# Fitting a nanobody to a charged helical face

The site on this target, ferredoxin, posed a problem of mixed chemistry: glutamates and lysines lay side by side on helices around an exposed phenylalanine. A binder covering such a surface displaces water from charges of both signs and has to compensate for that loss.

Target sequence: MSHENYQSIIETLHECMSTCNHCYDACLKEDNVKMMAQCIRLDRECADICAYLEQALGRGTPFVPELAQVCADICEACGTECKKHDHDHCQKCAEVCFKCAEECKKLAS

Starting nanobody (VHH): QVQLVESGGGLVQAGGSLRLSCAASGSISFSYFAGWYRQAPGKQRELVAAIYSSGNLDYADSVKGRFTLSRDNAKNTVYLQMNSLKPEDTAVYYCNVLYSSNYWGQGTQVTVSS

Co-folded model of the target and the binder:
Amino acid sequence: MSHENYQSIIETLHECMSTCNHCYDACLKEDNVKMMAQCIRLDRECADICAYLEQALGRGTPFVPELAQVCADICEACGTECKKHDHDHCQKCAEVCFKCAEECKKLAS
Amino acid sequence: QVQLVESGGGLVQAGGSLRLSCAASGSISFSYFAGWYRQAPGKQRELVAAIYSSGNLDYADSVKGRFTLSRDNAKNTVYLQMNSLKPEDTAVYYCNVLYSSNYWGQGTQVTVSS
């Protein structure tokens, strides 16, 4: 209702948050956790900013361009890192993160 | 629904060159990611070279300065120019393009003999 113009991006943000949290947990379960360290860090950052932006949009934040740009940057970094790792959870995370980054860039512009 | 066709692999002497091609049935300019992975026998598949929607390029440390990734949007094709090839570059090379989903090629064998 109050976020009707944001429905599509809110759904994308929620999916991105959920996917990054799943990837975070799956990375911690990999045999070589040290190799996954940067992916783990960025998954957490990405999940957190996506969750925050979803909530902020629902509350009618006056800071949409600024928050969307930060979210886009973090999602792009997360997707880029996840593409380096040939695990199903990383490849899926990259899919969602790049889509989310693109939608956030549109919102920031 | 997107098909990727790889070509250009083969047997080459160390120090030689090969160019891999990956032709996509869909427009590659709409992809978030296009690039190449490789898998050597008994090893996990690793990212070799990538181009992102931003235009940024990324290379594995082991191939920097020797491999060059390029994209021809008019032909929907991604190229990997591999120069100064070494025996450790021997692997199956896989094209990968990410639209809304990941699409993978069938793999093309590159063998570098000493």

All structures and changes in binding described here were computed, and none was measured. Numbering runs sequentially along each chain, without an antibody scheme. Each round made replacements in the current lead, the best binder so far, and they were carried forward only where stated.

## CDR3 and target Lys83, Glu95 and Phe98

Round 1 combined Ser54→Val and Leu98→Trp. The serine had only grazed target Glu76, while the leucine rested against target Glu95 and Phe98. The variant was predicted to bind worse than the starting design. The valine found no lasting partner, the tryptophan lay against target Phe98 and Lys99, and the nanobody shifted, breaking the hydrogen bond from its Asn102 to target Lys83. The indole may have been too bulky, though it was not tested alone.

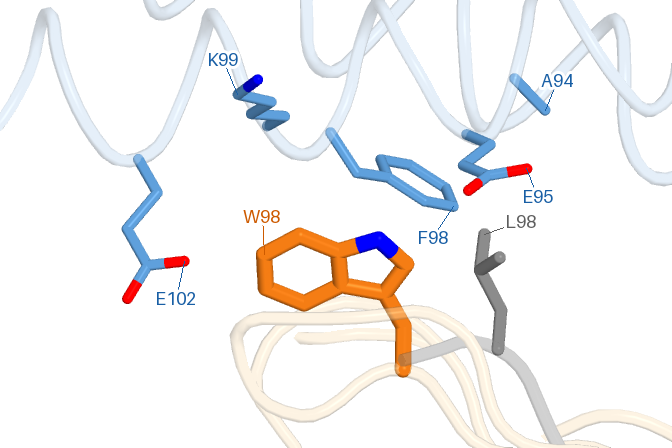
Leu98→Trp, with the old side chain gray, the new one orange, and target residues including Glu95, Phe98 and Lys99 blue. Dashes in these pictures mark polar contacts in a single prediction; the text goes by what most predictions agree on, which may be fewer bonds.

Round 2 brought Phe33→Asp, Ser100→Arg and Asn102→Ser. The phenylalanine had leaned on target Lys83, the serine had brushed target Glu95, and the asparagine had hydrogen-bonded to both. The predicted effect was strongly negative. The binder could not be placed reliably, so no contacts showed which replacement mattered.

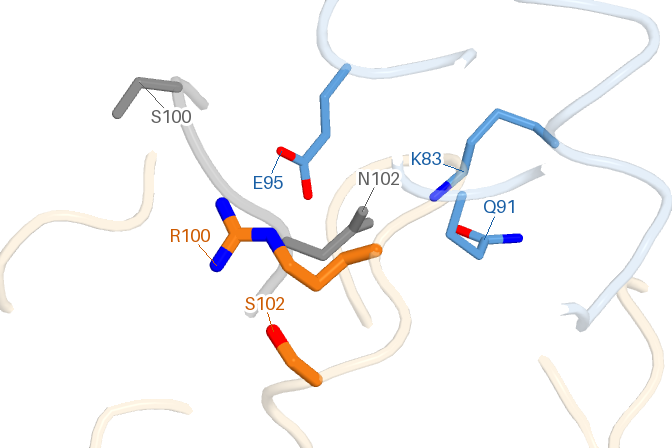
Asn102→Ser and Ser100→Arg, overlaid on the earlier pose beside target Lys83, Gln91 and Glu95.

In round 3, Asn96→Gly replaced a CDR3 residue that hydrogen-bonded to target Lys83. The design scored far below the current lead, and its binding geometry was uncertain. Glycine has no side chain to accept a bond from lysine and also loosens the backbone; either could have contributed.

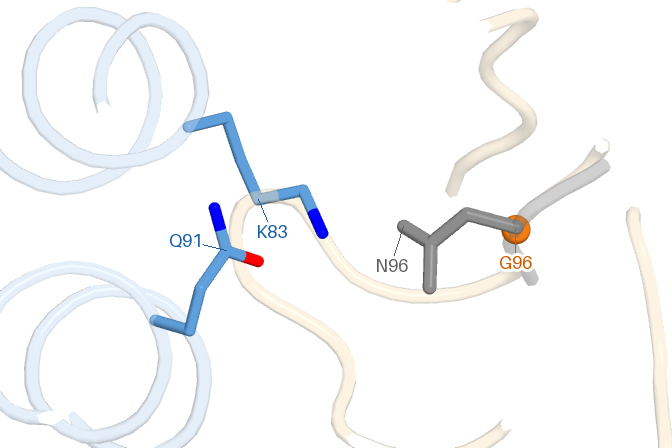
Asn96→Gly, overlaid on the earlier pose near target Lys83 and Gln91.

Round 4 paired Ser29→Glu, at a position without steady target contact, with Asn102→Asp, where the amide bonded to target Lys83 and Glu95. Predicted binding was essentially unchanged. The glutamate stayed out of contact, and the aspartate only skimmed the two former partners. Attraction to the lysine may have been offset by repulsion from target Glu95.

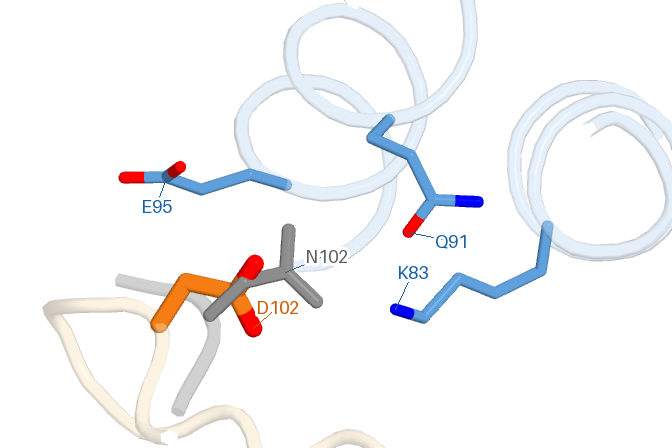
Asn102→Asp beside target Lys83, Gln91 and Glu95.

## CDR2 and target Glu76, Lys84 and Lys105

Round 5 introduced Tyr52→Thr and Ser100→Asp. The tyrosine had covered target Thr80 and Phe98, and the serine had scarcely reached target Glu95. The modelled interface improved, and this design became the current lead. The threonine touched target Phe98 and hydrogen-bonded to target Glu76, while the aspartate made no steady contact. Binder Phe33 now reached target Phe98, and binder Ser53 bonded to target Glu102 and Lys105, although some contacts with target Asp86, Gln91 and Glu95 were lost. The smaller residue probably let CDR2 settle against its polar partners, but neither replacement was isolated.

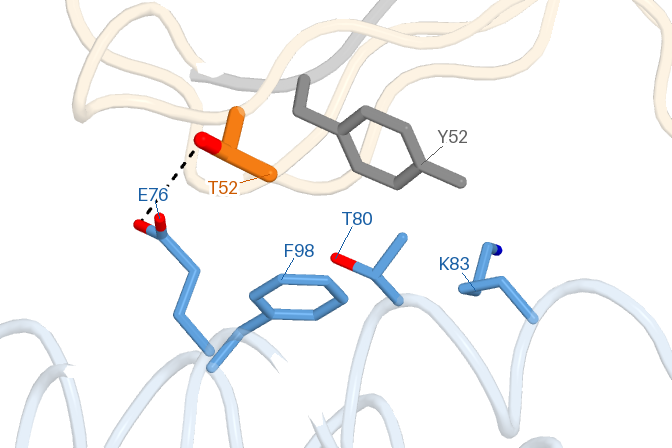
Tyr52→Thr among target Glu76, Thr80, Lys83 and Phe98.

Round 6 tried Phe33→Met and Ser53→Lys. The ring had contacted target Lys83 and Phe98, and the serine had bridged target Glu102 and Lys105. This variant was predicted to bind far worse, and no dependable pose emerged. Losing the flat ring or bringing a positive charge near target Lys105 could each have been responsible.

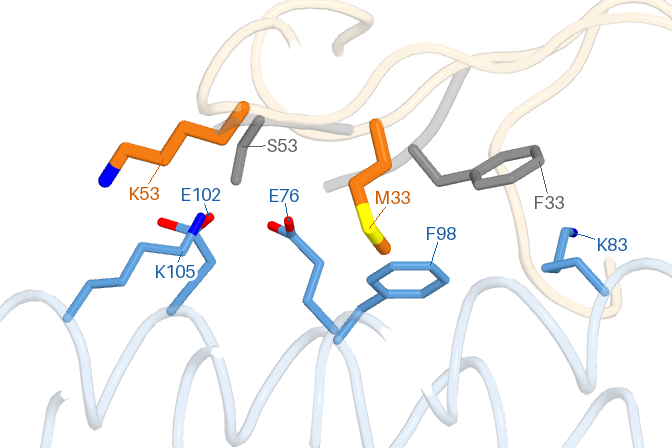
Phe33→Met and Ser53→Lys, overlaid on the earlier pose with target Lys83, Phe98, Glu102 and Lys105.

Ser54→Asn, in round 7, altered a residue that by then hydrogen-bonded to target Glu76 and Lys105. It scored below the current lead. The asparagine bonded to and lay against the lysine but lost the glutamate, suggesting that the short hydroxyl fitted better between the two charges.

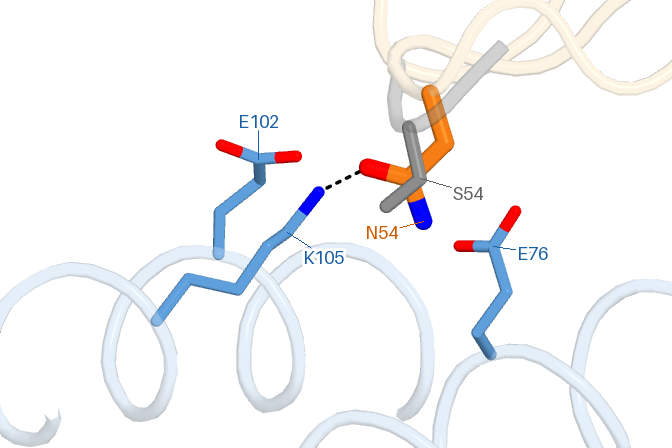
Ser54→Asn near target Glu76, Glu102 and Lys105.

Round 8 joined Asp58→Ala with Asn102→Ser. The aspartate had touched target Thr80 and formed a salt bridge with target Lys84; the asparagine had bonded to target Lys83 and Glu95. The predicted effect was large and negative, with no trustworthy placement of the binder. Alanine cannot form a salt bridge and serine has less reach than asparagine, so two polar anchors may have gone together.

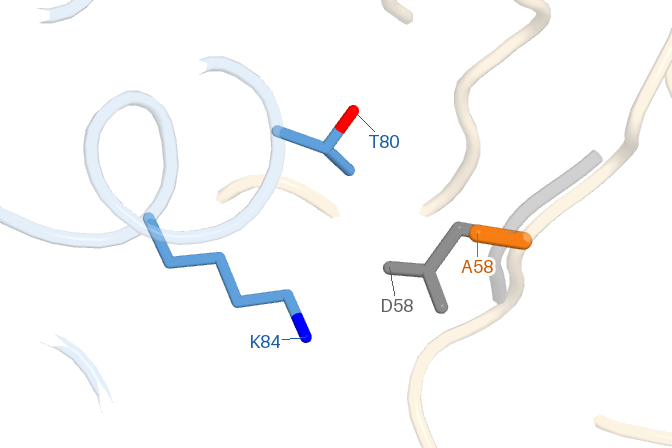
Asp58→Ala, overlaid on the earlier pose beside target Thr80 and Lys84.

Round 9 made the replacements Thr52→Lys and Ser53→Asp. The threonine had engaged target Glu76 and Phe98, and the serine target Glu102 and Lys105. The modelled interface deteriorated sharply. The nanobody adopted a different pose, in which the new lysine formed a salt bridge with target Asp86 and bonded to the backbone of target Lys83, while the aspartate made little contact. The original arrangement apparently could not accommodate this charged pair.

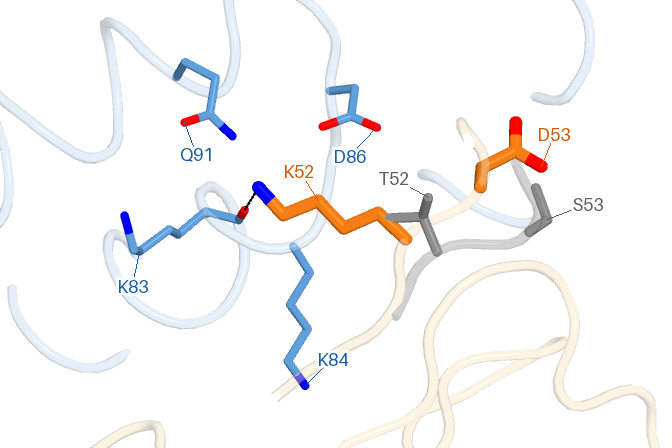
Thr52→Lys and Ser53→Asp near target Lys83, Lys84 and Asp86, with the old binder overlaid on the new pose.

In round 10, Asp58→Glu lengthened the acid that met target Thr80 and Lys84. The variant scored about level with the current lead. Glutamate kept both the threonine contact and the salt bridge, so charge probably mattered more than exact length opposite a flexible lysine.

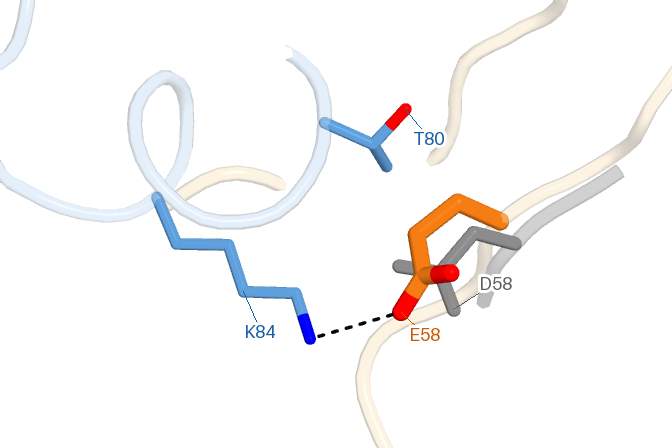
Asp58→Glu beside target Thr80 and Lys84.

Round 11 combined Tyr32→Asn, Thr52→Ser and Asn56→His. The tyrosine had lain across target Phe98, Lys99 and Glu102, and the other two had hydrogen-bonded to target Glu76. Binding was predicted to be much worse, and the pose was unresolved. Reduced packing and a disturbed bond network were both plausible causes.

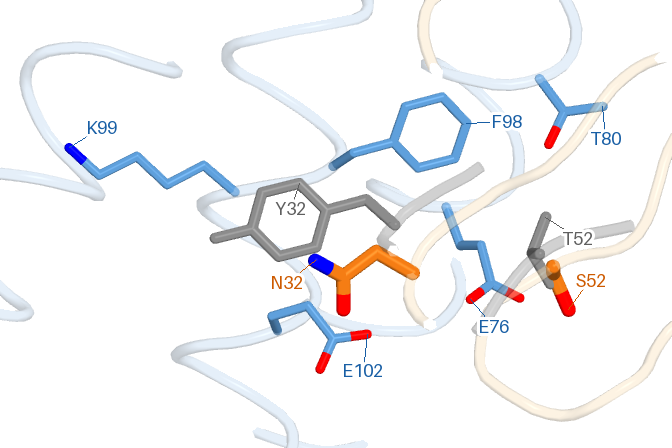
Tyr32→Asn and Thr52→Ser, overlaid on the earlier pose with target Glu76, Phe98, Lys99 and Glu102.

Round 12 tested Ser53→Glu alone, at the serine linking target Glu102 and Lys105. The predicted effect was negative. The new carboxylate formed a salt bridge with the lysine but sat close to the like charge of target Glu102, and binder Ser54 lost its own bond to the lysine. Those costs seemed to outweigh the new ion pair.

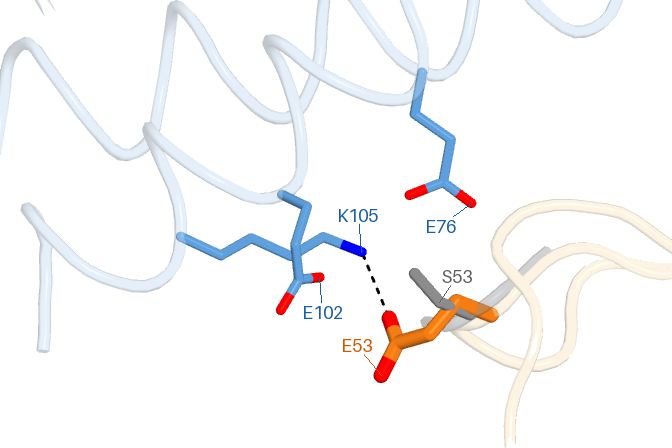
Ser53→Glu among target Glu76, Glu102 and Lys105.

## The loops around target Phe98, Glu102 and Lys83

In round 13, Tyr32→Arg replaced the CDR1 ring lying over target Phe98, Lys99 and Glu102. The design was predicted to bind better and became the current lead. Arginine kept those contacts and added a salt bridge to target Glu102, although binder Ser53 released that glutamate and binder Thr52 left target Phe98. Its long chain and flat, charged tip probably let it cover the surface as tyrosine had while also pairing with the acid.

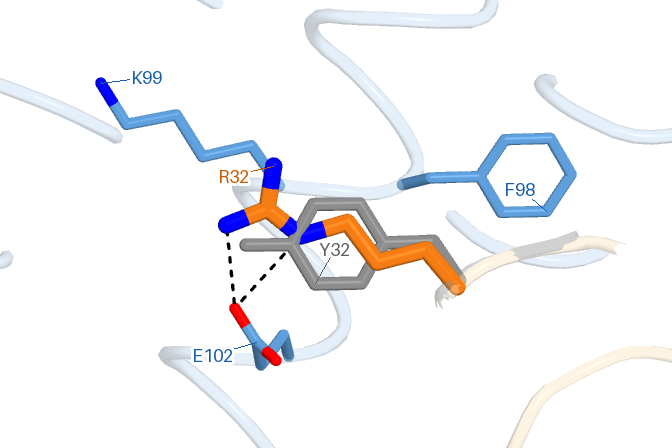
Tyr32→Arg against target Phe98, Lys99 and Glu102.

Round 14 brought Phe30→Asn, Ala34→Ile and Asn102→Asp. Only the old asparagine had steady partners, target Lys83 and Glu95. The variant scored above the current lead, and all three replacements were carried forward. The aspartate formed a salt bridge with target Lys83, while the two CDR1 residues remained out of contact. That bridge may have helped, but the same replacement had formed none in round 4, so its value probably depended on context. Indirect effects from CDR1 could not be excluded.

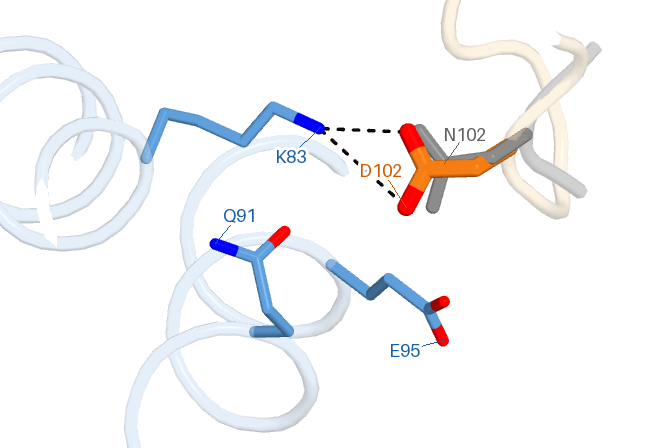
Asn102→Asp with target Lys83, Gln91 and Glu95.

Round 15 applied Arg32→Leu and Asp102→Leu to the residues paired with target Glu102 and Lys83, respectively. The modelled interface deteriorated. Binder Leu32 preserved the packing, but binder Leu102 hardly reached the lysine, and both salt bridges were gone. New hydrogen bonds elsewhere, to target Glu102 and Lys99, apparently did not make up for them.

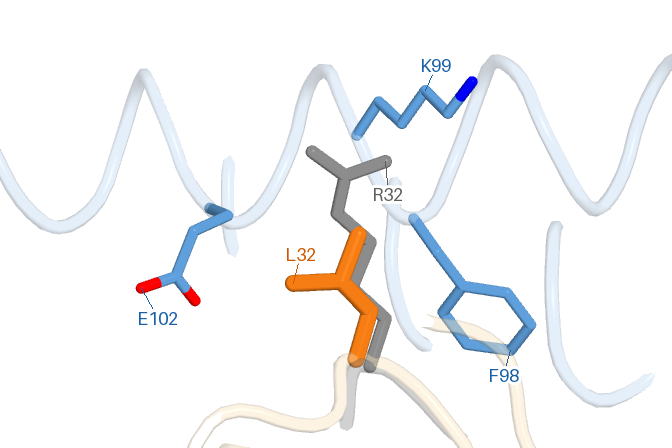
Arg32→Leu against target Phe98, Lys99 and Glu102.

Phe33→Thr, in round 16, changed only the residue resting on target Lys83 and Phe98. It scored far below the current lead, and no convincing pose was found. Threonine was probably too small to span the two partners. This also made loss of the ring a plausible contributor in rounds 2 and 6.

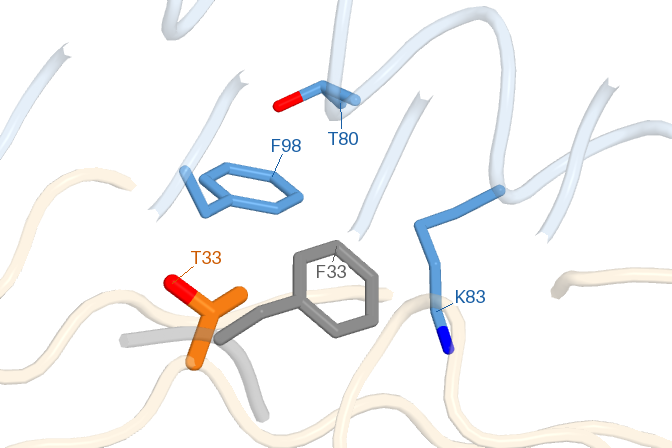
Phe33→Thr, overlaid on the earlier pose with target Thr80, Lys83 and Phe98.

Round 17 returned two positions to their starting residues through Arg32→Tyr and Asp102→Asn, at the salt bridges to target Glu102 and Lys83. The variant was predicted to bind worse. The tyrosine resumed its packing, the asparagine bonded to target Lys83 and Glu95, and binder Ser53 regained target Glu102. As in round 15, neutral contacts seemed to be worth less than the charge pairs, though the two positions changed together.

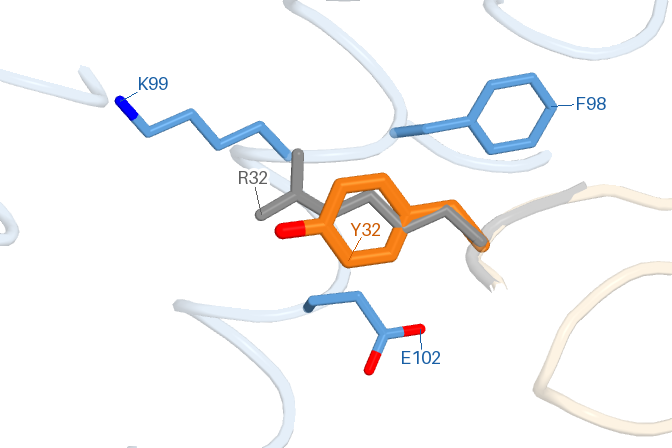
Arg32→Tyr beside target Phe98, Lys99 and Glu102.

In round 18, Thr52→Pro replaced a hydrogen-bond partner of target Glu76. The predicted effect was negative. Proline still touched the glutamate but could not donate a bond to it. Binder Ser54 also lost its bond to target Lys105, and binder Asn56 its bond to target Glu76, suggesting that the rigid ring had reshaped CDR2.

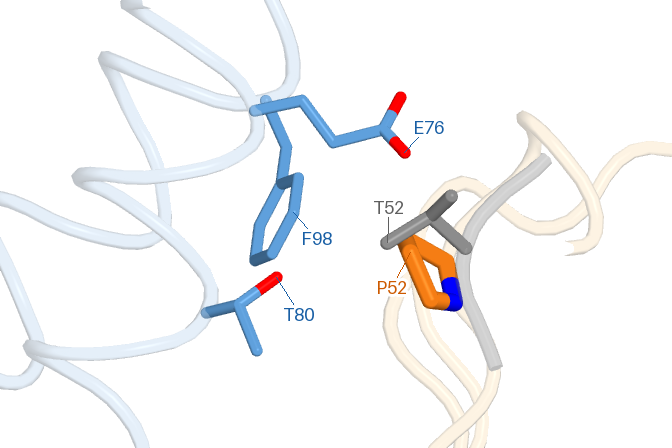
Thr52→Pro near target Glu76, Thr80 and Phe98.

Round 19 tested Asp102→Tyr at the acid paired with target Lys83. The modelled interface deteriorated greatly. The tyrosine lay against target Lys83 and Glu95 and bonded to the backbone of target Gln91 and Glu95, but the salt bridge vanished, the nanobody shifted, and CDR2 lost bonds to target Glu76 and Lys105. Making room for the ring probably pulled that loop out of alignment.

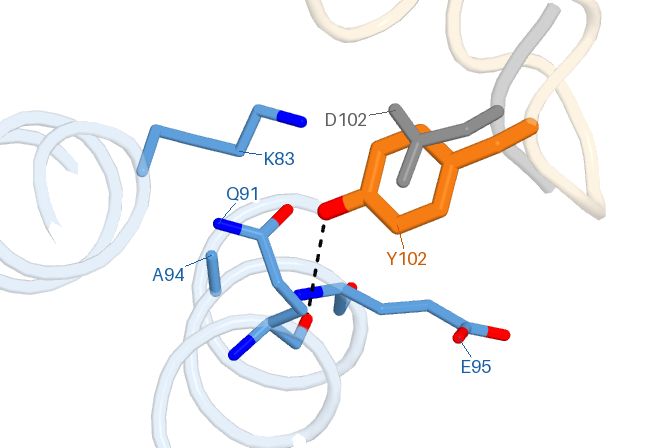
Asp102→Tyr among target Lys83, Gln91, Ala94 and Glu95.

## The interface as a whole

The best design came from round 14 and was predicted to bind far better than the start. It carried Phe30→Asn, Tyr32→Arg, Ala34→Ile, Tyr52→Thr, Ser100→Asp and Asn102→Asp.

Final sequence: QVQLVESGGGLVQAGGSLRLSCAASGSISNSRFIGWYRQAPGKQRELVAAITSSGNLDYADSVKGRFTLSRDNAKNTVYLQMNSLKPEDTAVYYCNVLYDSDYWGQGTQVTVSS

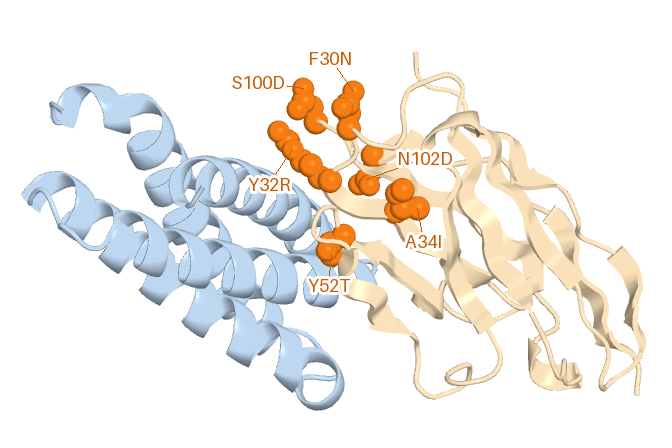
The final complex, with the target pale blue, the binder pale orange, and side chains that differ from the start as orange spheres.

The predictions favored a small hydrophobic centre ringed by matched charges. At the centre, binder position 33 suited an aromatic ring spanning target Lys83 and Phe98, with the moderately sized binder Leu98 alongside. Around it, the preferred binder residues were arginine at 32 for target Glu102, either acid at 58 for target Lys84, and asparagine at 96 and aspartate at 102 for target Lys83. In CDR2, the small polar Thr52, Ser53, Ser54 and Asn56 supplied hydrogen bonds to target Glu76 and Lys105. Framework residues Tyr37, Arg45 and Leu47 also met the target but were never varied.

The predictions disfavored removing the binder's ring at 33 or amide at 96, placing proline or added charges at 52 and 53, and neutralizing 32 and 102 together. Large aromatics at binder position 102, and possibly 98, were also best avoided, since their new local contacts came with a shifted pose and lost bonds elsewhere.